Biochemist: The target is a TetR/AcrR family transcriptional regulator from Alphaproteobacteria, with this sequence: MSDSLSAEPDETQPLPQAQRRERTVQKLCEATMELMLEQGFSRVTTPLVAKRAGVSRGALTHYFASREELIVYAIDDHLRRVNQRLFAFAEQIPKGGEGASEIVDYLWETMSNGLFYMTMEFLPEARINERFHEALIPVVKEFHRGLDAIWSAFAEGHGLECQRTAMLLNMTMCLIRGMIAQTITRDDPAYFREMLEEWKVALPHLLHDFEKKNGAH
The starting binder is a 92-residue miniprotein: GLQEARDEFADAMLRVLRRVDPSGEAAQAFMQAFNNAQNDSEIADILWALYAFAHRAPDDDDDDDDDDDELEELLDELDDAAIEYYEERAAQ

Predicted starting complex, target first:
């Protein structure tokens, strides 16, 4: 009886070439986003990214022809993962319930723990750097297309009108963004918790009002 | 200080460029761009382009170890100088 089941494979065993590329690019994206959040947009540099990702300088410049290319790719990768996690979360909400309270809490958690602060690092640069702005437009459009699709699927599965439900949930994201921005200069966690609870009460009624108006036609 | 860190960064760039650009044409362009850079993002872009330039041909061959050792040492020195420059910038 061999005990090969107790011997774990060596982590240094080679992966197929395509999987090694994917793993390296993922490390580069993660390092880029971490550096941007921790140290700022201008600190996404060859030596810092390579060091953080644990990859060679040559590999880094081989995969990305420019710093802008890496940053835009990393932002796109991050936003796609946010949408993937949001979709998976929305799928877990039981059919027949509204799910508004669960979605509000999930969006608050997601934006408070990174997504909002990430946009605070790259949106100011996009305002003043035309090339970066133009490169970001398709990335942001794809993110919003994905959000709309997620909200429409949620609405259909819960018996709600798709277009207006997606609008209300996108408005919820705007509200949360504004609340988190205010927390930067107002240290009052109980106040913001109360605001979220008021919105959790109101949102189901707004969703039902859309359904009643559409049903009357 | 910051000026000393910037000078060492420029010197490290030049040592790499002397190794990889025997004609001197690219070196002149890189150093002019570095001297004219107005913010840290422009310097980061220039550094990226320099690393890409240094790696253009020899990595695909994977042959001479001795030649690569000298370039790798110069690139390690450039890494250290760049990191020190950015740390001095942050302290300002």
């Amino acid at each position: 009886m061999s005990d090969s089941l107790s011997a774990e494979p060596d982590e240094t065993q080679p992966l197929p070439q395509a999987q090694r590329r994917e793993r390296t690019v993922q490390k580069l994206c993660e390092a880029t986003m971490e550096l941007m959040l921790e140290q700022g947009f201008s600190r996404v540099t060859t030596p810092l990214v390579a060091k953080r990702a644990g990859v060679s300088r040559g590999a880094l410049t081989h995969y990305f022809a420019s710093r802008e290319e890496l940053i835009v790719y990393a932002i796109d990768d991050h936003l796609r993962r946010v949408n993937q996690r949001l979709f998976a979360f929305a799928e877990q909400i039981p059919k027949g319930g509204e799910g508004a309270s669960e979605i509000v809490d999930y969006l608050w958690e997601t934006m408070s723990n990174g997504l909002f602060y990430m946009t605070m690092e790259f949106l100011p640069e996009a305002r003043i750097n035309e090339r970066f702005h133009e490169a970001l437009i398709p990335v942001v459009k794809e993110f919003h297309r994905g959000l709309d699709a997620i909200w429409s699927a949620f609405a259909e599965g819960h018996g709600l009108e798709c277009q207006r439900t997606a609008m209300l949930l996108n408005m919820t994201m705007c509200l949360i963004r504004g609340m988190i921005a205010q927390t930067i200069t107002r240290d009052d966690p109980a106040y913001f918790r109360e605001m979220l609870e008021e919105w959790k009460v109101a949102l189901p009624h707004l969703l039902h009002d859309f359904e009643k108006k559409n049903g009357a036609h | 200080g910051l000026q000393e860190a910037r000078d060492e960064f420029a010197d490290a760039m030049l040592r790499v460029l002397r190794r990889v650009d025997p004609s001197g044409e690219a070196a002149q362009a890189f150093m002019q761009a570095f001297n004219n850079a107005q913010n840290d993002s422009e310097i980061a872009d220039i550094l990226w382009a320099l690393y890409a330039f240094a790696h253009r041909a020899p990595d695909d061959d994977d042959d001479d170890d001795d030649d690569d050792d000298e370039l790798e040492e110069l690139l390690d020195e450039l890494d250290d100088a760049a990191i020190e420059y950015y740390e001095e910038r942050a302290a300002q």
Nobody has measured binding here; both the structures and the effects we discuss come from a structure prediction model. The first round makes two replacements in the binder's helix 3, S41P and A52E. How does the pair fare?

Structural biologist: It is predicted to impair binding, so the starting design remains the current lead. Before the change, Ser41 only grazes the target's Phe41, Ser42 and Arg67, while Ala52 sits against the target's Thr61. The model cannot place either new side chain with confidence, so the contacts explain little. Proline tends to disrupt helices, and glutamate puts bulk and charge where a small methyl group sat; either could contribute, and the round cannot separate them.

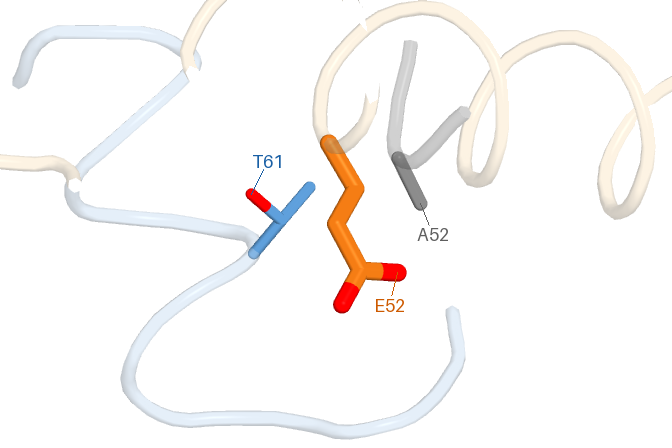
Close-up of A52E, with the old side chain in gray, the new one in orange and the target's Thr61 in blue. Only one of the repeated predictions is pictured each time, with dashes for its possible hydrogen bonds; the discussion ignores those that don't recur across predictions.

Biochemist: Next, a single replacement in the middle of helix 3: W48F.

Structural biologist: Computed binding goes up by a large margin, and W48F becomes part of the current lead. Trp48 lies against the target's Thr46, Leu60, Thr61, Phe64, Ser66, Arg67 and Leu70, and hydrogen-bonds to the backbone of Phe64. Phe48 gives up that bond and the contacts with Thr46 and Leu70, but keeps the rest and adds Ala65. Nearby, the binder's Ser41 now packs against the target's Phe41, and His55 hydrogen-bonds to Thr61. A plausible reading is that a smaller aromatic ring suits this mostly nonpolar patch better.

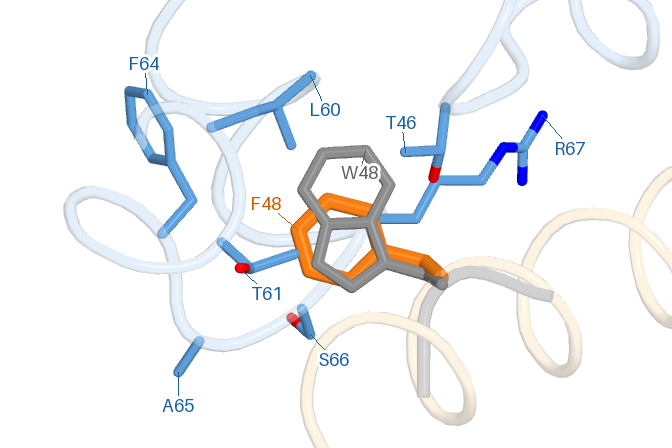
Close-up of W48F with the target's Thr46, Leu60, Thr61, Phe64, Ala65, Ser66 and Arg67.

Biochemist: Helix 4 now. D79E keeps the negative charge and lengthens the side chain. What happens?

Structural biologist: A large predicted loss, so Asp79 stays. In the current lead it packs on the target's Pro47 and Arg57 and forms a salt bridge with Arg57. Glu79 retains the salt bridge and the Pro47 contact. The losses are around it: His55 no longer bonds to Thr61, Leu75 leaves Arg57, and Ile83 leaves Pro47. The extra length may be what unsettles these neighbors, since the charge is unchanged.

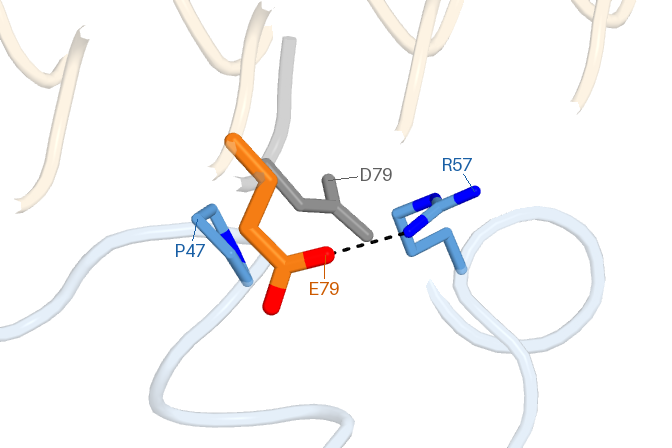
Close-up of D79E with the target's Pro47 and Arg57.

Biochemist: Another pair in helix 3: A44D with Y51F.

Structural biologist: Together they are far inferior by the score, and neither is kept. Ala44 rests on the target's Arg67. Asp44 touches Thr45, Thr46 and Arg67 and hydrogen-bonds to Thr46, both side chain and backbone. Tyr51 packs on Thr46, Pro47 and Arg57, whereas Phe51 holds only Arg57. The binder's Asp45 also loses its salt bridge with Arg67, and the contacts from Ser41 to Phe41 and from Ala52 to Thr61 disappear. Perhaps a second acid beside Asp45 disturbs that salt bridge, but the pair leaves each replacement's share unknown.

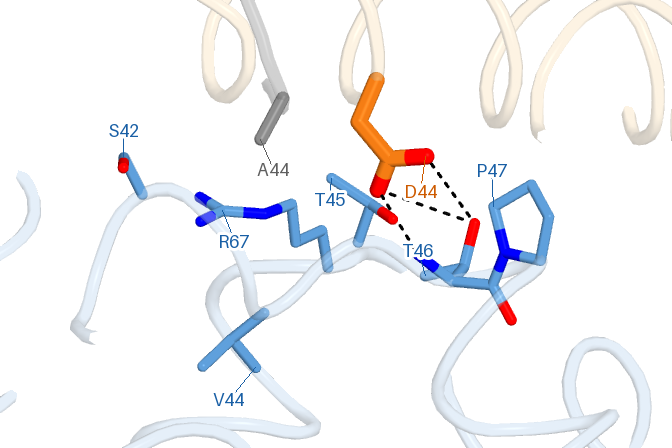
Close-up of A44D with the target's Ser42, Val44, Thr45, Thr46, Pro47 and Arg67.

Biochemist: L75F, in helix 4, swaps one nonpolar side chain for a larger, aromatic one. Does it help?

Structural biologist: No, computed binding goes down, and Leu75 remains. Both leucine and phenylalanine pack on the target's Arg57, so the direct contact survives. What goes missing is His55's hydrogen bond to Thr61 and Ile83's packing on Pro47. The bulkier ring may fit less easily among its neighbors.

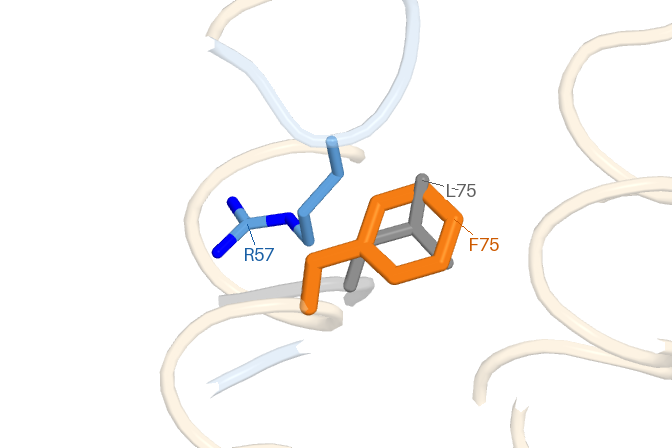
Close-up of L75F with the target's Arg57.

Biochemist: Back to helix 3 for L47V, which trims a nonpolar side chain.

Structural biologist: That brings a large predicted loss, and the current lead is unchanged. Leu47 packs on the target's Pro47; Val47 makes no lasting contact with the target at all. Ser41's packing on Phe41 and His55's bond to Thr61 go too. Valine is probably too short to cover the proline.

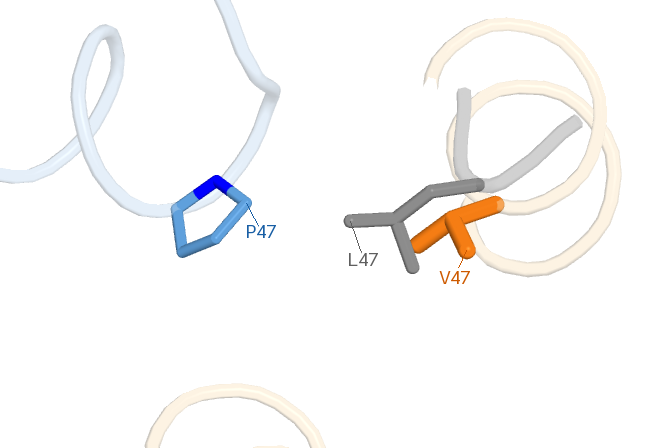
Close-up of L47V with the target's Pro47.

Biochemist: Then consider the same position with a longer, polar side chain: L47Q.

Structural biologist: It is also predicted to impair binding, though less severely than valine, so Leu47 stays. Gln47 does reach the target's Pro47, and the binder's Tyr86 gains a backbone hydrogen bond to Arg43. Against that, His55 loses its bond to Thr61 and Ile83 its contact with Pro47. Taken with the valine result, this suggests that the position wants both reach and a nonpolar surface.

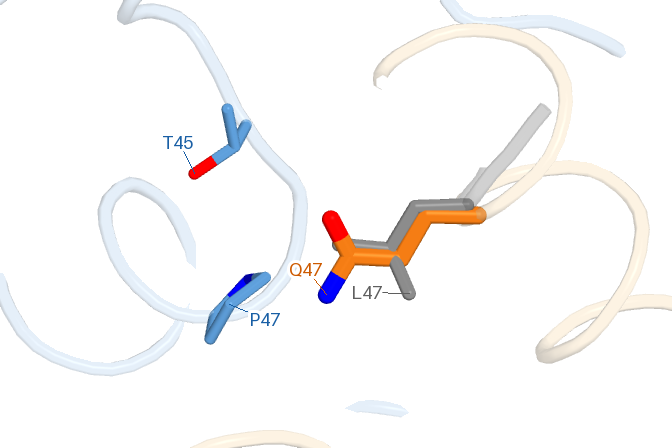
Close-up of L47Q with the target's Thr45 and Pro47.

Biochemist: Position 44 returns, this time alone, as A44Q.

Structural biologist: Computed binding falls sharply, and Ala44 is retained. Gln44 looks busy: it hydrogen-bonds to the target's Arg67 and to the backbone of Ser42, and packs on Thr45 and Arg67. Yet Asp45 loses its salt bridge with Arg67, Ser41 leaves Phe41, and His55 drops its bond to Thr61. The larger polar side chain may be competing for Arg67, at the expense of the stronger charge pairing.

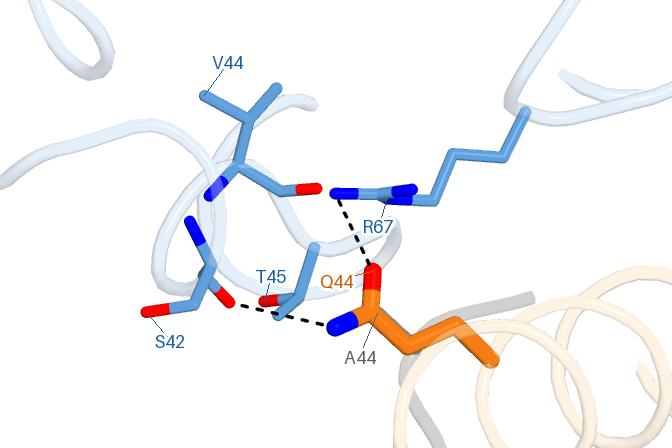
Close-up of A44Q with the target's Ser42, Val44, Thr45 and Arg67.

Biochemist: What if that neighboring acid is itself replaced, with D45Y?

Structural biologist: The predicted loss is again large, so Asp45 stays in the current lead. Asp45 forms a salt bridge with the target's Arg67. Tyr45 packs on Arg67 and Glu68 instead, but it has no negative charge to offer. Ring packing apparently does not make up for the lost charge pairing.

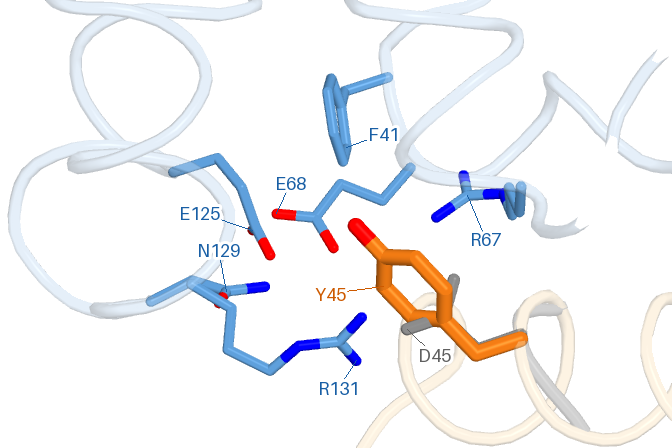
Close-up of D45Y with the target's Phe41, Arg67, Glu68, Glu125, Asn129 and Arg131.

Biochemist: Here is a gentler pair in helix 3: A44S and A52G.

Structural biologist: The pair is inferior by the score and is not carried forward. Ser44 keeps its packing on the target's Arg67 and adds a hydrogen bond to the backbone of Ser42. Gly52 has only a marginal contact with Thr61, where Ala52 packed properly. Ser41's contact with Phe41 and His55's bond to Thr61 are lost as well. Glycine offers no side chain and loosens helices, which may matter, but the two effects cannot be told apart.

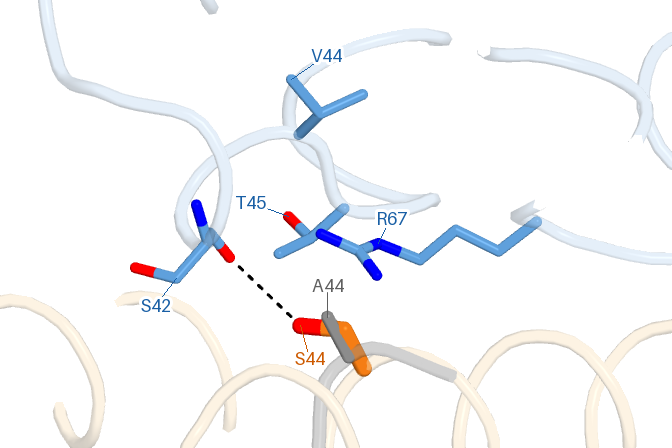
Close-up of A44S with the target's Ser42, Val44, Thr45 and Arg67.

Biochemist: The following round joins M13Q in helix 1 with S41N in helix 3.

Structural biologist: This is a predicted gain, and both replacements enter the current lead. Position 13 has no lasting contact with the target before or after. Ser41 packs on the target's Phe41; Asn41 does so too, adds Ser42, and hydrogen-bonds to Arg67 and Glu125. The larger polar side chain plausibly suits those charged partners, although M13Q was never tested alone and may have contributed.

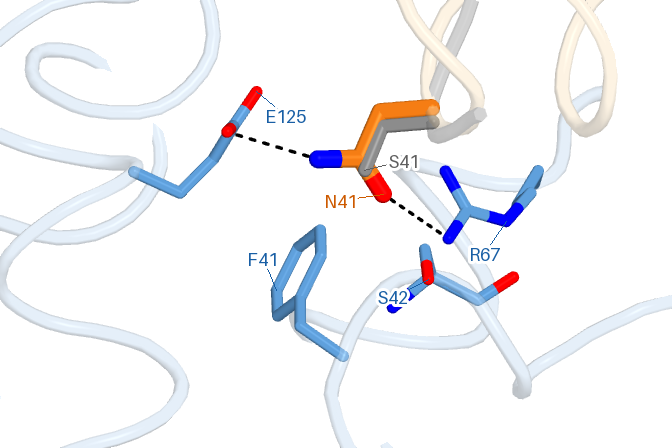
Close-up of S41N with the target's Phe41, Ser42, Arg67 and Glu125.

Biochemist: Near the end of helix 4, A91R adds a long, positively charged side chain. Any effect?

Structural biologist: Practically none: the score barely moves, and Ala91 is kept. Neither alanine nor arginine makes a lasting contact with the target, which fits a position outside the interface.

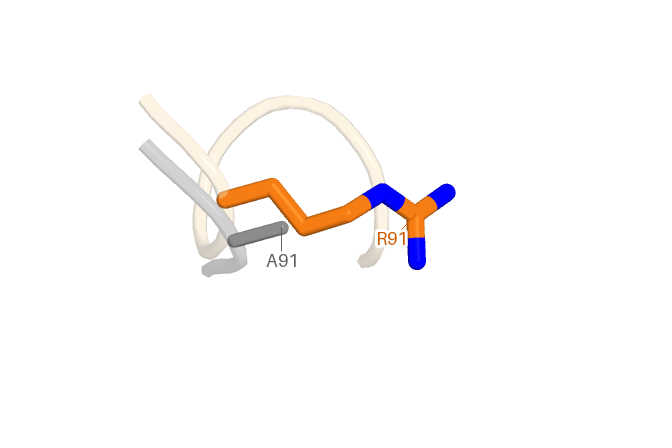
Close-up of A91R, where no target residue is close enough to be drawn.

Biochemist: Y86F, also in helix 4, removes just a hydroxyl group.

Structural biologist: It is predicted to improve binding, and Phe86 joins the current lead. Tyr86 and Phe86 pack on the same target residues, Arg43 and Thr45, so the contacts do not account for the gain. One possibility is that the tyrosine's hydroxyl was poorly satisfied here, and the ring does better without it.

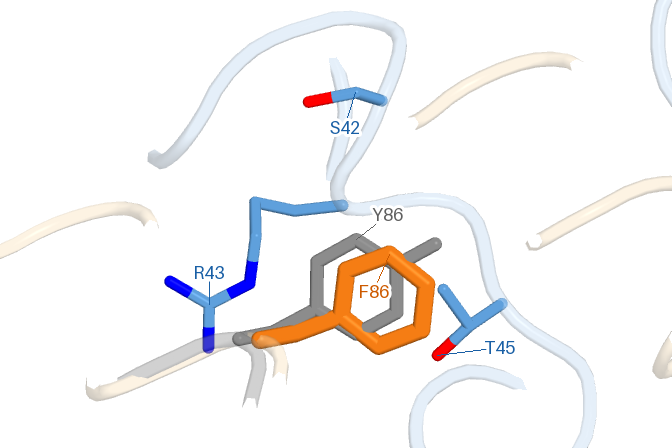
Close-up of Y86F with the target's Ser42, Arg43 and Thr45.

Biochemist: I43R places a charge in helix 3, at a position that has no lasting contact with the target.

Structural biologist: Even so, the predicted loss is large, and Ile43 stays. The model gives no reliable placement for the new arginine, so contacts cannot explain the result. Ile43 may instead support the binder's own packing, where a long charged side chain would be unwelcome.

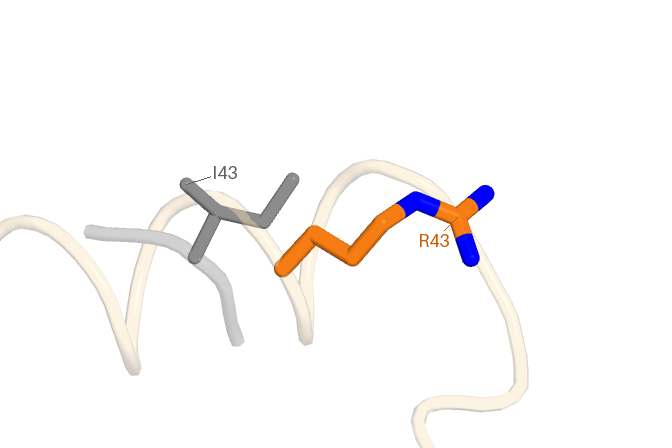
Close-up of I43R, laid onto the earlier design's pose, with no target residue close enough to be drawn.

Biochemist: And E87K together with A90F, both in helix 4?

Structural biologist: Computed binding goes down, and neither is adopted. Glu87 and Ala90 each lightly touch the target's Arg43. Lys87 loses that touch, while Phe90 packs on Arg43. Swapping a negative charge for a positive one near an arginine is a likely handicap, but the round does not show which replacement does the harm.

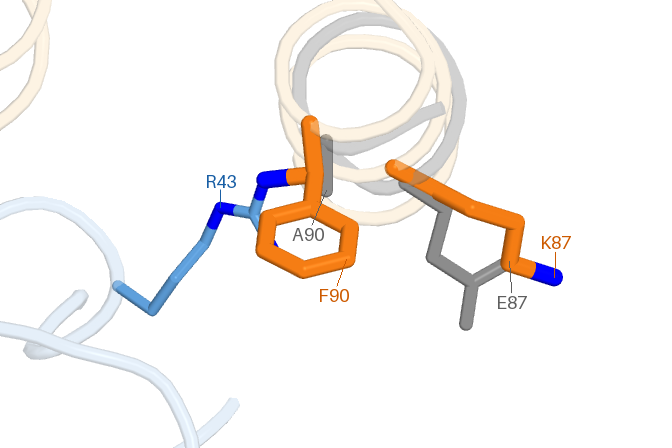
Close-up of E87K and A90F with the target's Arg43.

Biochemist: So which design finishes as the overall best?

Structural biologist: The one carrying W48F, M13Q, S41N and Y86F, with a large predicted gain over the start: GLQEARDEFADAQLRVLRRVDPSGEAAQAFMQAFNNAQNDNEIADILFALYAFAHRAPDDDDDDDDDDDELEELLDELDDAAIEYFEERAAQ

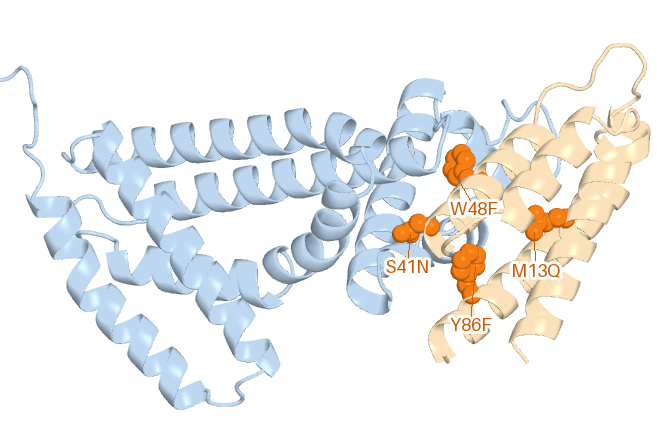
The whole final complex, with the target in pale blue, the binder in pale orange and the side chains that differ from the start as orange spheres.

Biochemist: What, then, does this target want from a binder?

Structural biologist: The predictions favor two binder helices with distinct jobs. In helix 3, position 48 wants a phenylalanine-sized aromatic against Leu60, Thr61 and Phe64, and position 47 a leucine, long and nonpolar, over Pro47. Position 45 needs an acid for Arg67. Position 44 is best left as alanine: glutamine alone scores far worse, and aspartate and serine did poorly in pairs. Asparagine at 41 looks favorable, with some doubt because it arrived alongside M13Q. Alanine at 52 is the safe choice, though its replacements were only tried in company.

In helix 4, Glu72, Asp76 and Asp79 surround the target's Arg57 with negative charge, and at 79 the shorter acid is preferred. Leucine suits 75, and phenylalanine suits 86, beside Arg43 and Thr45.

Avoid adding contacts at the expense of existing ones: several replacements gained hydrogen bonds or packing and still lost ground. Avoid, too, assuming that a position without target contact is free to change. Position 91 tolerates arginine, but position 43 does not.